# Shaping a nanobody against ThiS

The target is ThiS, a thiamine biosynthesis protein from Eubacteriales. Its binding site combines a largely hydrophobic patch of strands, the neighboring loops and a charged helix.

Target sequence: MRVIVNGREEILAEGLPLRDFIHSKGLVPEAYVFMLNDRVLARDELDRIFLKENDRLEILRFVGGG

Starting nanobody: QVQLQESGGGLVQAGGSLRLSCAASGITDGFKVMAWYRQTPGKQRERIAIILDGGGTYYVDSVKGRFTISRDDAKNTMYLQMNSLIPEDTAVYYCNLNLIGDRSTDSFWGRGTQVTVSS

Numbering runs sequentially along each chain, without an antibody scheme. Every structure and binding effect here is a prediction, and nothing has been measured.

At the start, the binder's CDR1 and CDR2 loops cover target Val33, Leu60 and Phe62. Its CDR3 loop gathers around target Val40 and hydrogen-bonds to the nearby backbone, while framework Arg47 forms salt bridges with target Asp38 and Glu58. Each trial makes substitutions in the parent, the best binder so far.

## Trial 1

What does I50F+I100R+R103E do? The variant is predicted to bind far worse. In the parent, binder Ile50 rests on target Leu60, and binder Ile100 on target Val33 and Val40. Extra bulk or charge may disrupt these hydrophobic contacts, but the variant has no reliable placement to confirm it.

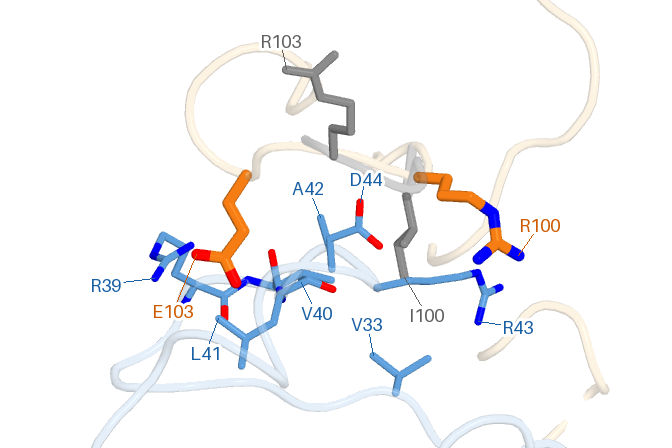
I100R+R103E laid onto the parent's pose, with old side chains gray, new ones orange and target residues, including Val33, Val40 and Asp44, blue. Here and below, any dashes link polar atoms that lie close in one sampled model; the text goes by what most predictions agree on, which may be fewer bonds.

## Trial 2

How does G54I+G101M+T105V fare? It is predicted to bind worse, and its position on the target is uncertain. The parent's Thr105 hydrogen-bonds to the backbone of target Val40 and Ala42. Valine has a similar shape but no hydroxyl, a plausible cost, though losing two flexible glycines could also matter.

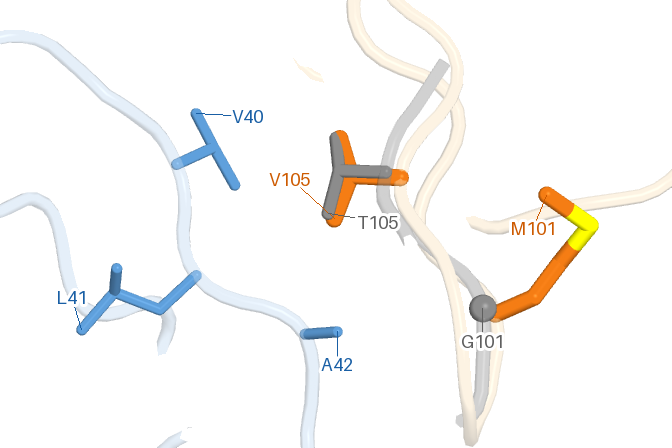
T105V+G101M with target Val40, Leu41 and Ala42.

## Trial 3

What follows from N98L+S104H, both in CDR3? Predicted binding is far worse. The parent's Asn98 lies against target Val40, while its Ser104 only grazes target Ala42. Leucine might seem a natural partner for valine, yet no convincing complex emerges, leaving the cause open.

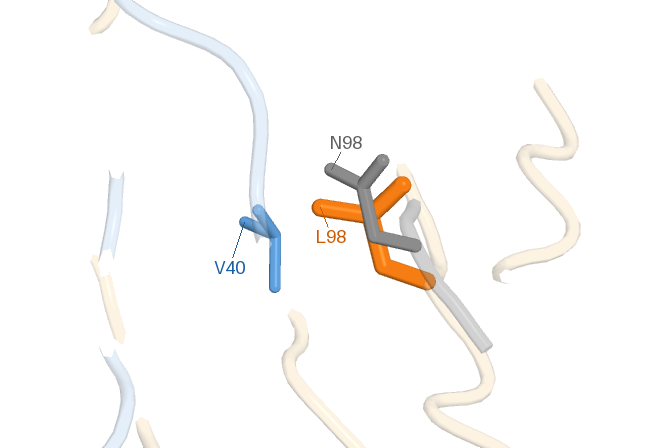
N98L beside target Val40.

## Trial 4

Do the longer side chains of D53E+S104R matter? This variant is predicted to bind about as well as the parent, which stays. Before and after, the two positions merely skim target Phe62 and Ala42, respectively. Elsewhere, binder Val33 loses contact with target Val40.

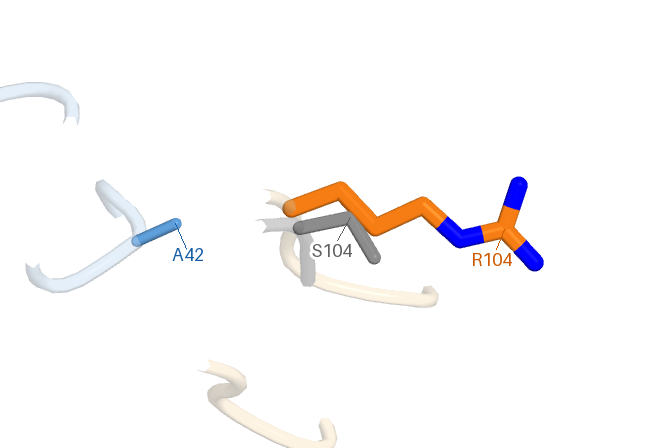
S104R beside target Ala42.

## Trial 5

What about F31I+D53E? The pair is predicted to bind better and is carried forward. In CDR1, Ile31 takes over the phenylalanine's contact with target Phe62, while binder Glu53 stays peripheral and binder Val33 again leaves target Val40. The smaller, branched side chain may fit more comfortably, but F31I is not tested alone.

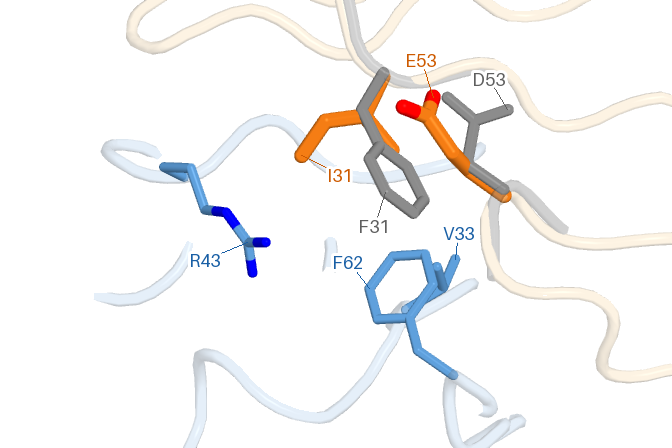
F31I+D53E with target Val33, Arg43 and Phe62.

## Trial 6

What happens when R103K exchanges one positive residue for another? Predicted binding is essentially unchanged, so the parent remains. Lysine, like arginine, only brushes target Ala42, Asp44 and Arg48. A backbone hydrogen bond appears between binder Gly56 and target Phe62, without evident benefit.

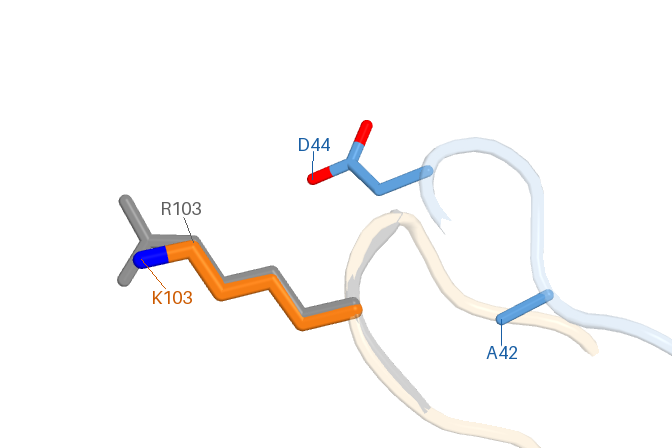
R103K with target Ala42 and Asp44.

## Trial 7

How does CDR2 respond to G56I? The design is predicted to bind worse. Glycine hardly reaches target Arg61 and Val63, whereas isoleucine settles against Val63. The added hydrophobic contact may not repay the strain of fitting a bulky, branched residue into this loop.

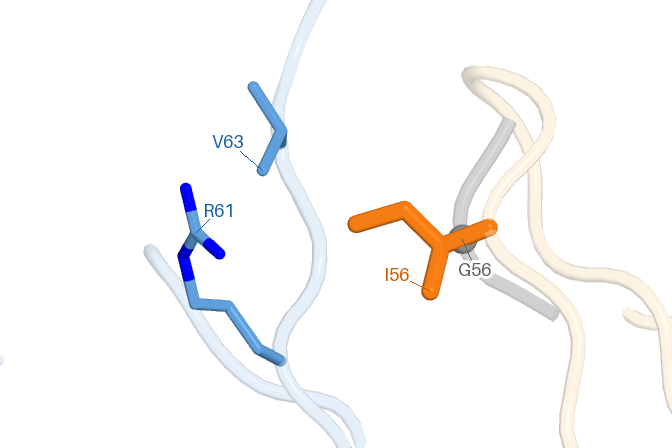
G56I with target Arg61 and Val63.

## Trial 8

Where does I50H+G101A lead? It gives far worse predicted binding, with no dependable arrangement of the complex. The parent's Ile50 contacts target Met35 and Leu60, a greasy surface that probably suits polar histidine poorly. Alanine might also disturb the backbone hydrogen bond from binder Gly101 to target Arg43.

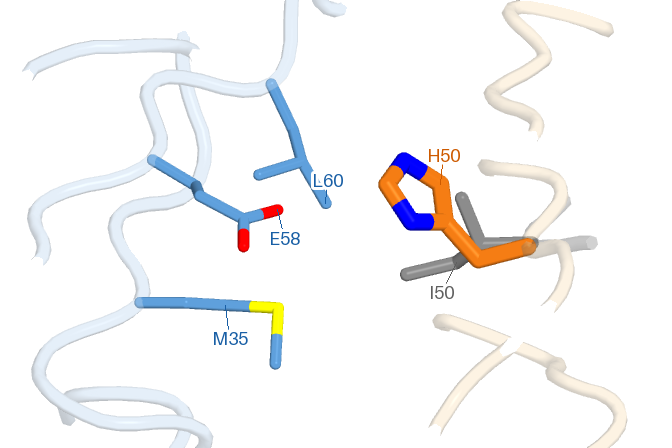
I50H with target Met35, Glu58 and Leu60.

## Trial 9

What does the added methyl group of G54A do? The variant is predicted to bind worse. In CDR2, Gly54 lightly touches target Val63, Gly64 and Gly65, whereas alanine leans on target Phe62. Glycine allows backbone angles that other residues resist, and the loop may need that freedom.

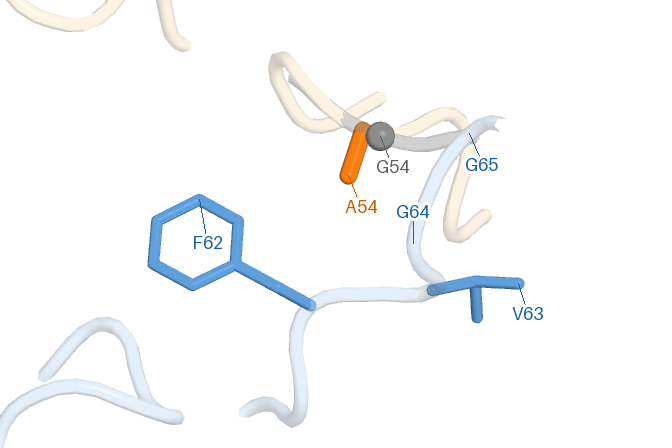
G54A with target Phe62 through Gly65.

## Trial 10

How does Y58Q+S104W compare with the parent? It is predicted to bind far worse and cannot be placed with confidence. Binder Tyr58 normally lies on target Leu60 and hydrogen-bonds to the backbone of target Arg61. Glutamine probably cannot do both jobs, although the large tryptophan near target Ala42 may contribute.

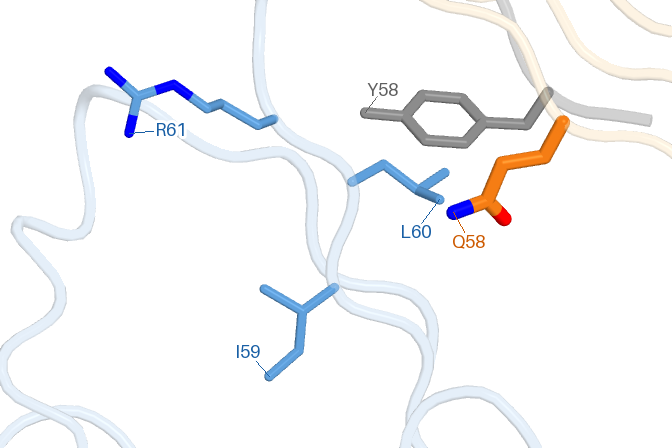
Y58Q with target Ile59, Leu60 and Arg61.

## Trial 11

What comes of E53D+D102P+S104G? Binding is predicted to be far worse. The parent's Asp102 makes backbone hydrogen bonds with target Arg43 and Asp44. Proline, which lacks an amide hydrogen, keeps only the Asp44 bond, and binder Gly101 also loses its bond to Arg43. These losses plausibly outweigh contacts gained elsewhere, while the other two substitutions remain peripheral.

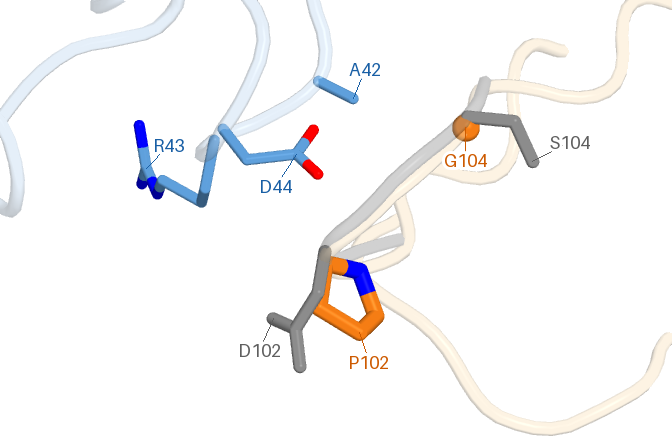
D102P+S104G with target Ala42, Arg43 and Asp44.

## Trial 12

What if L52F puts an aromatic ring in CDR2? The result is predicted to bind far worse. Phenylalanine meets the same target residues as leucine, Val33, Leu60 and Phe62, but binder Arg47 loses its salt bridge to target Asp38. The larger ring may shift how the whole nanobody sits.

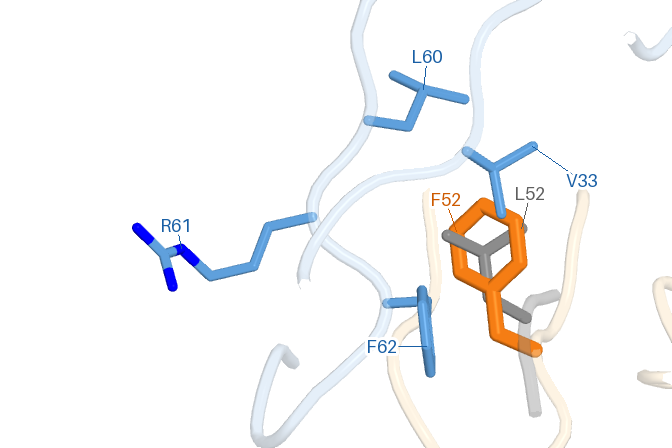
L52F with target Val33, Leu60 and Phe62.

## Trial 13

How does E53G+Y58W+N98W turn out? Its predicted binding is far worse. Binder Trp58 still covers target Leu60 but lacks tyrosine's bond to target Arg61, and binder Gly53 makes no consistent contact. Binder Trp98 reaches target Arg39 as well as Val40, while binder Thr105 trades its hydrogen bond to target Ala42 for contact with Leu41 and Ala42. Extra surface apparently fails to replace the hydrogen bonds.

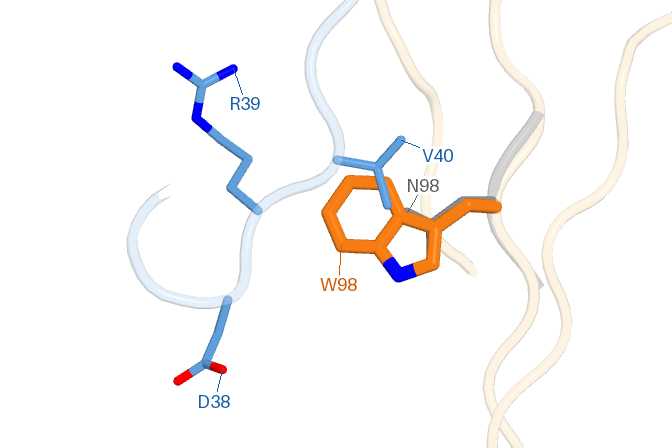
N98W with target Asp38, Arg39 and Val40.

## Trial 14

What is the effect of G101P in CDR3? The nanobody is predicted to bind far worse, with no trustworthy bound structure. Glycine here shares a backbone hydrogen bond with target Arg43. Proline restricts the backbone and removes its amide hydrogen, either of which could undo that pairing.

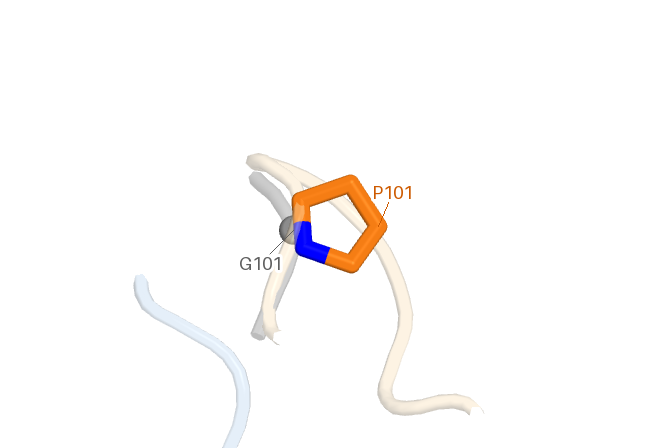
G101P, with no target residue close enough to be drawn.

## Trial 15

What does reversing a charge with D102R bring? This design is predicted to bind better and becomes the parent. Arginine preserves the backbone bonds to target Arg43 and Asp44 and adds a salt bridge with Asp44, probably replacing repulsion with attraction. Binder Gly56 also gains a backbone bond to target Phe62.

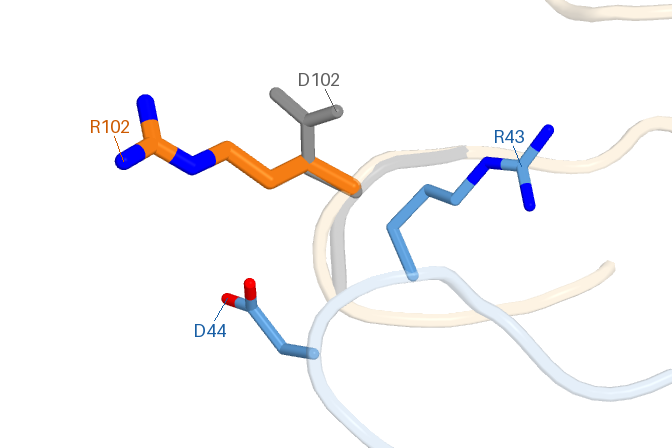
D102R with target Arg43 and Asp44.

## Trial 16

And I50G+R103I? The prediction is far worse binding, without a well-defined complex. Glycine removes the side chain that meets target Leu60, probably leaving a cavity. Binder Arg103 only skirts the target helix, making its replacement a less obvious cause, though the effects are not separated.

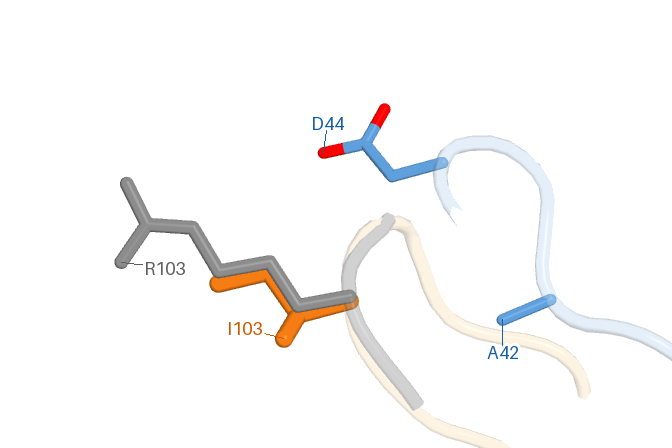
R103I with target Ala42 and Asp44.

## Trial 17

What happens with G56A+I100L+S104H? The combination is predicted to bind better, and all three substitutions are kept. Binder Ala56 contacts target Val63, replacing glycine's backbone bond to Phe62. Binder Leu100 retains target Val40 but leaves target Val33, and binder His104, like serine, just grazes target Ala42. The contacts do not reveal which substitution helps.

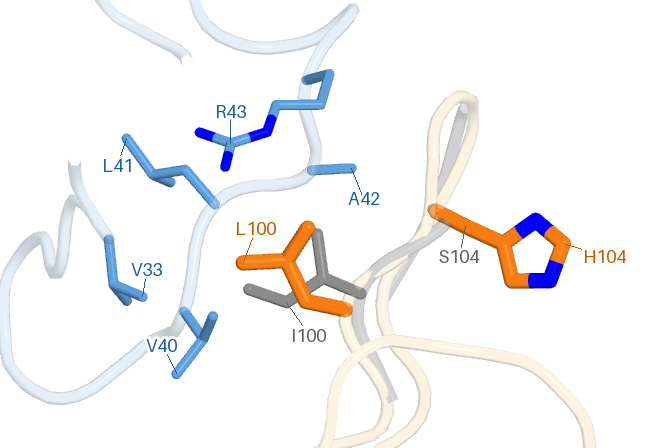
I100L+S104H with target Val33, Val40 and Ala42.

## Trial 18

How does the small, polar substitution G54S fare? It is predicted to bind far worse. Glycine makes only glancing contact with target Val63, while serine presses against target Phe62, as alanine does in trial 9. Both results suggest that this position needs glycine's flexibility or lack of bulk.

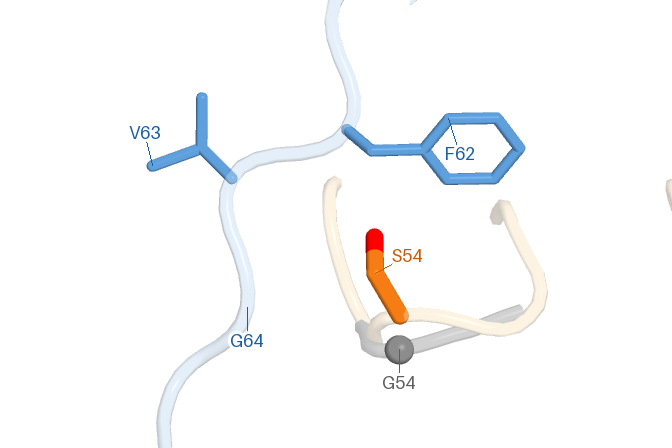
G54S with target Phe62, Val63 and Gly64.

## What this target wants

The best design comes from trial 17. It carries F31I+D53E+G56A+I100L+D102R+S104H, has a confidently modelled interface and is predicted to bind far better than the start.

Final nanobody: QVQLQESGGGLVQAGGSLRLSCAASGITDGIKVMAWYRQTPGKQRERIAIILEGGATYYVDSVKGRFTISRDDAKNTMYLQMNSLIPEDTAVYYCNLNLLGRRHTDSFWGRGTQVTVSS

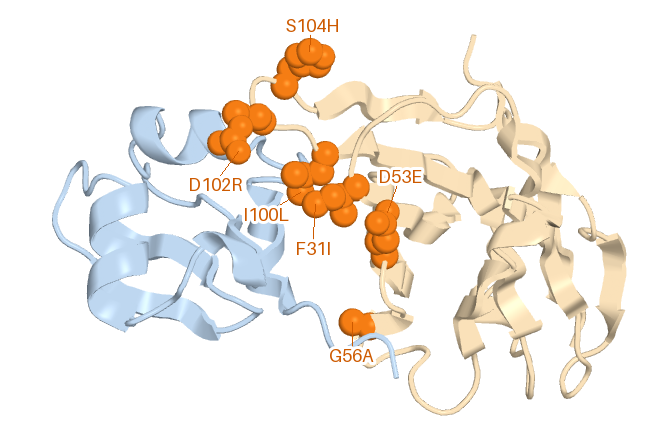
The final complex, with the target pale blue, the binder pale orange and side chains that differ from the start as orange spheres.

The predictions favor medium-sized aliphatic side chains over the hydrophobic patch: binder Ile31, Ile50 and Leu52 together cover target Val33, Met35, Leu60 and Phe62. Binder Tyr58 supplies both a ring and a hydrogen bond, and binder Arg47 complements target Asp38 and Glu58. Nearby in CDR2, glycine is favored at position 54 and a small residue at 56.

In CDR3, the favored arrangement sets Asn98, Leu100 and Thr105 against target Val40, while binder Gly101, Arg102 and Thr105 hydrogen-bond to the target backbone. Arginine is preferred to aspartate at 102, although its salt bridge is absent from the final model. Binder positions 53, 103 and 104 lie at the rim and appear more tolerant.

The predictions disfavor proline at binder position 101, phenylalanine at 52, alanine or serine at 54 and isoleucine at 56. Proline at 102 and replacements at 50, 58, 98 or 105 also look risky, though that evidence comes only from combined substitutions.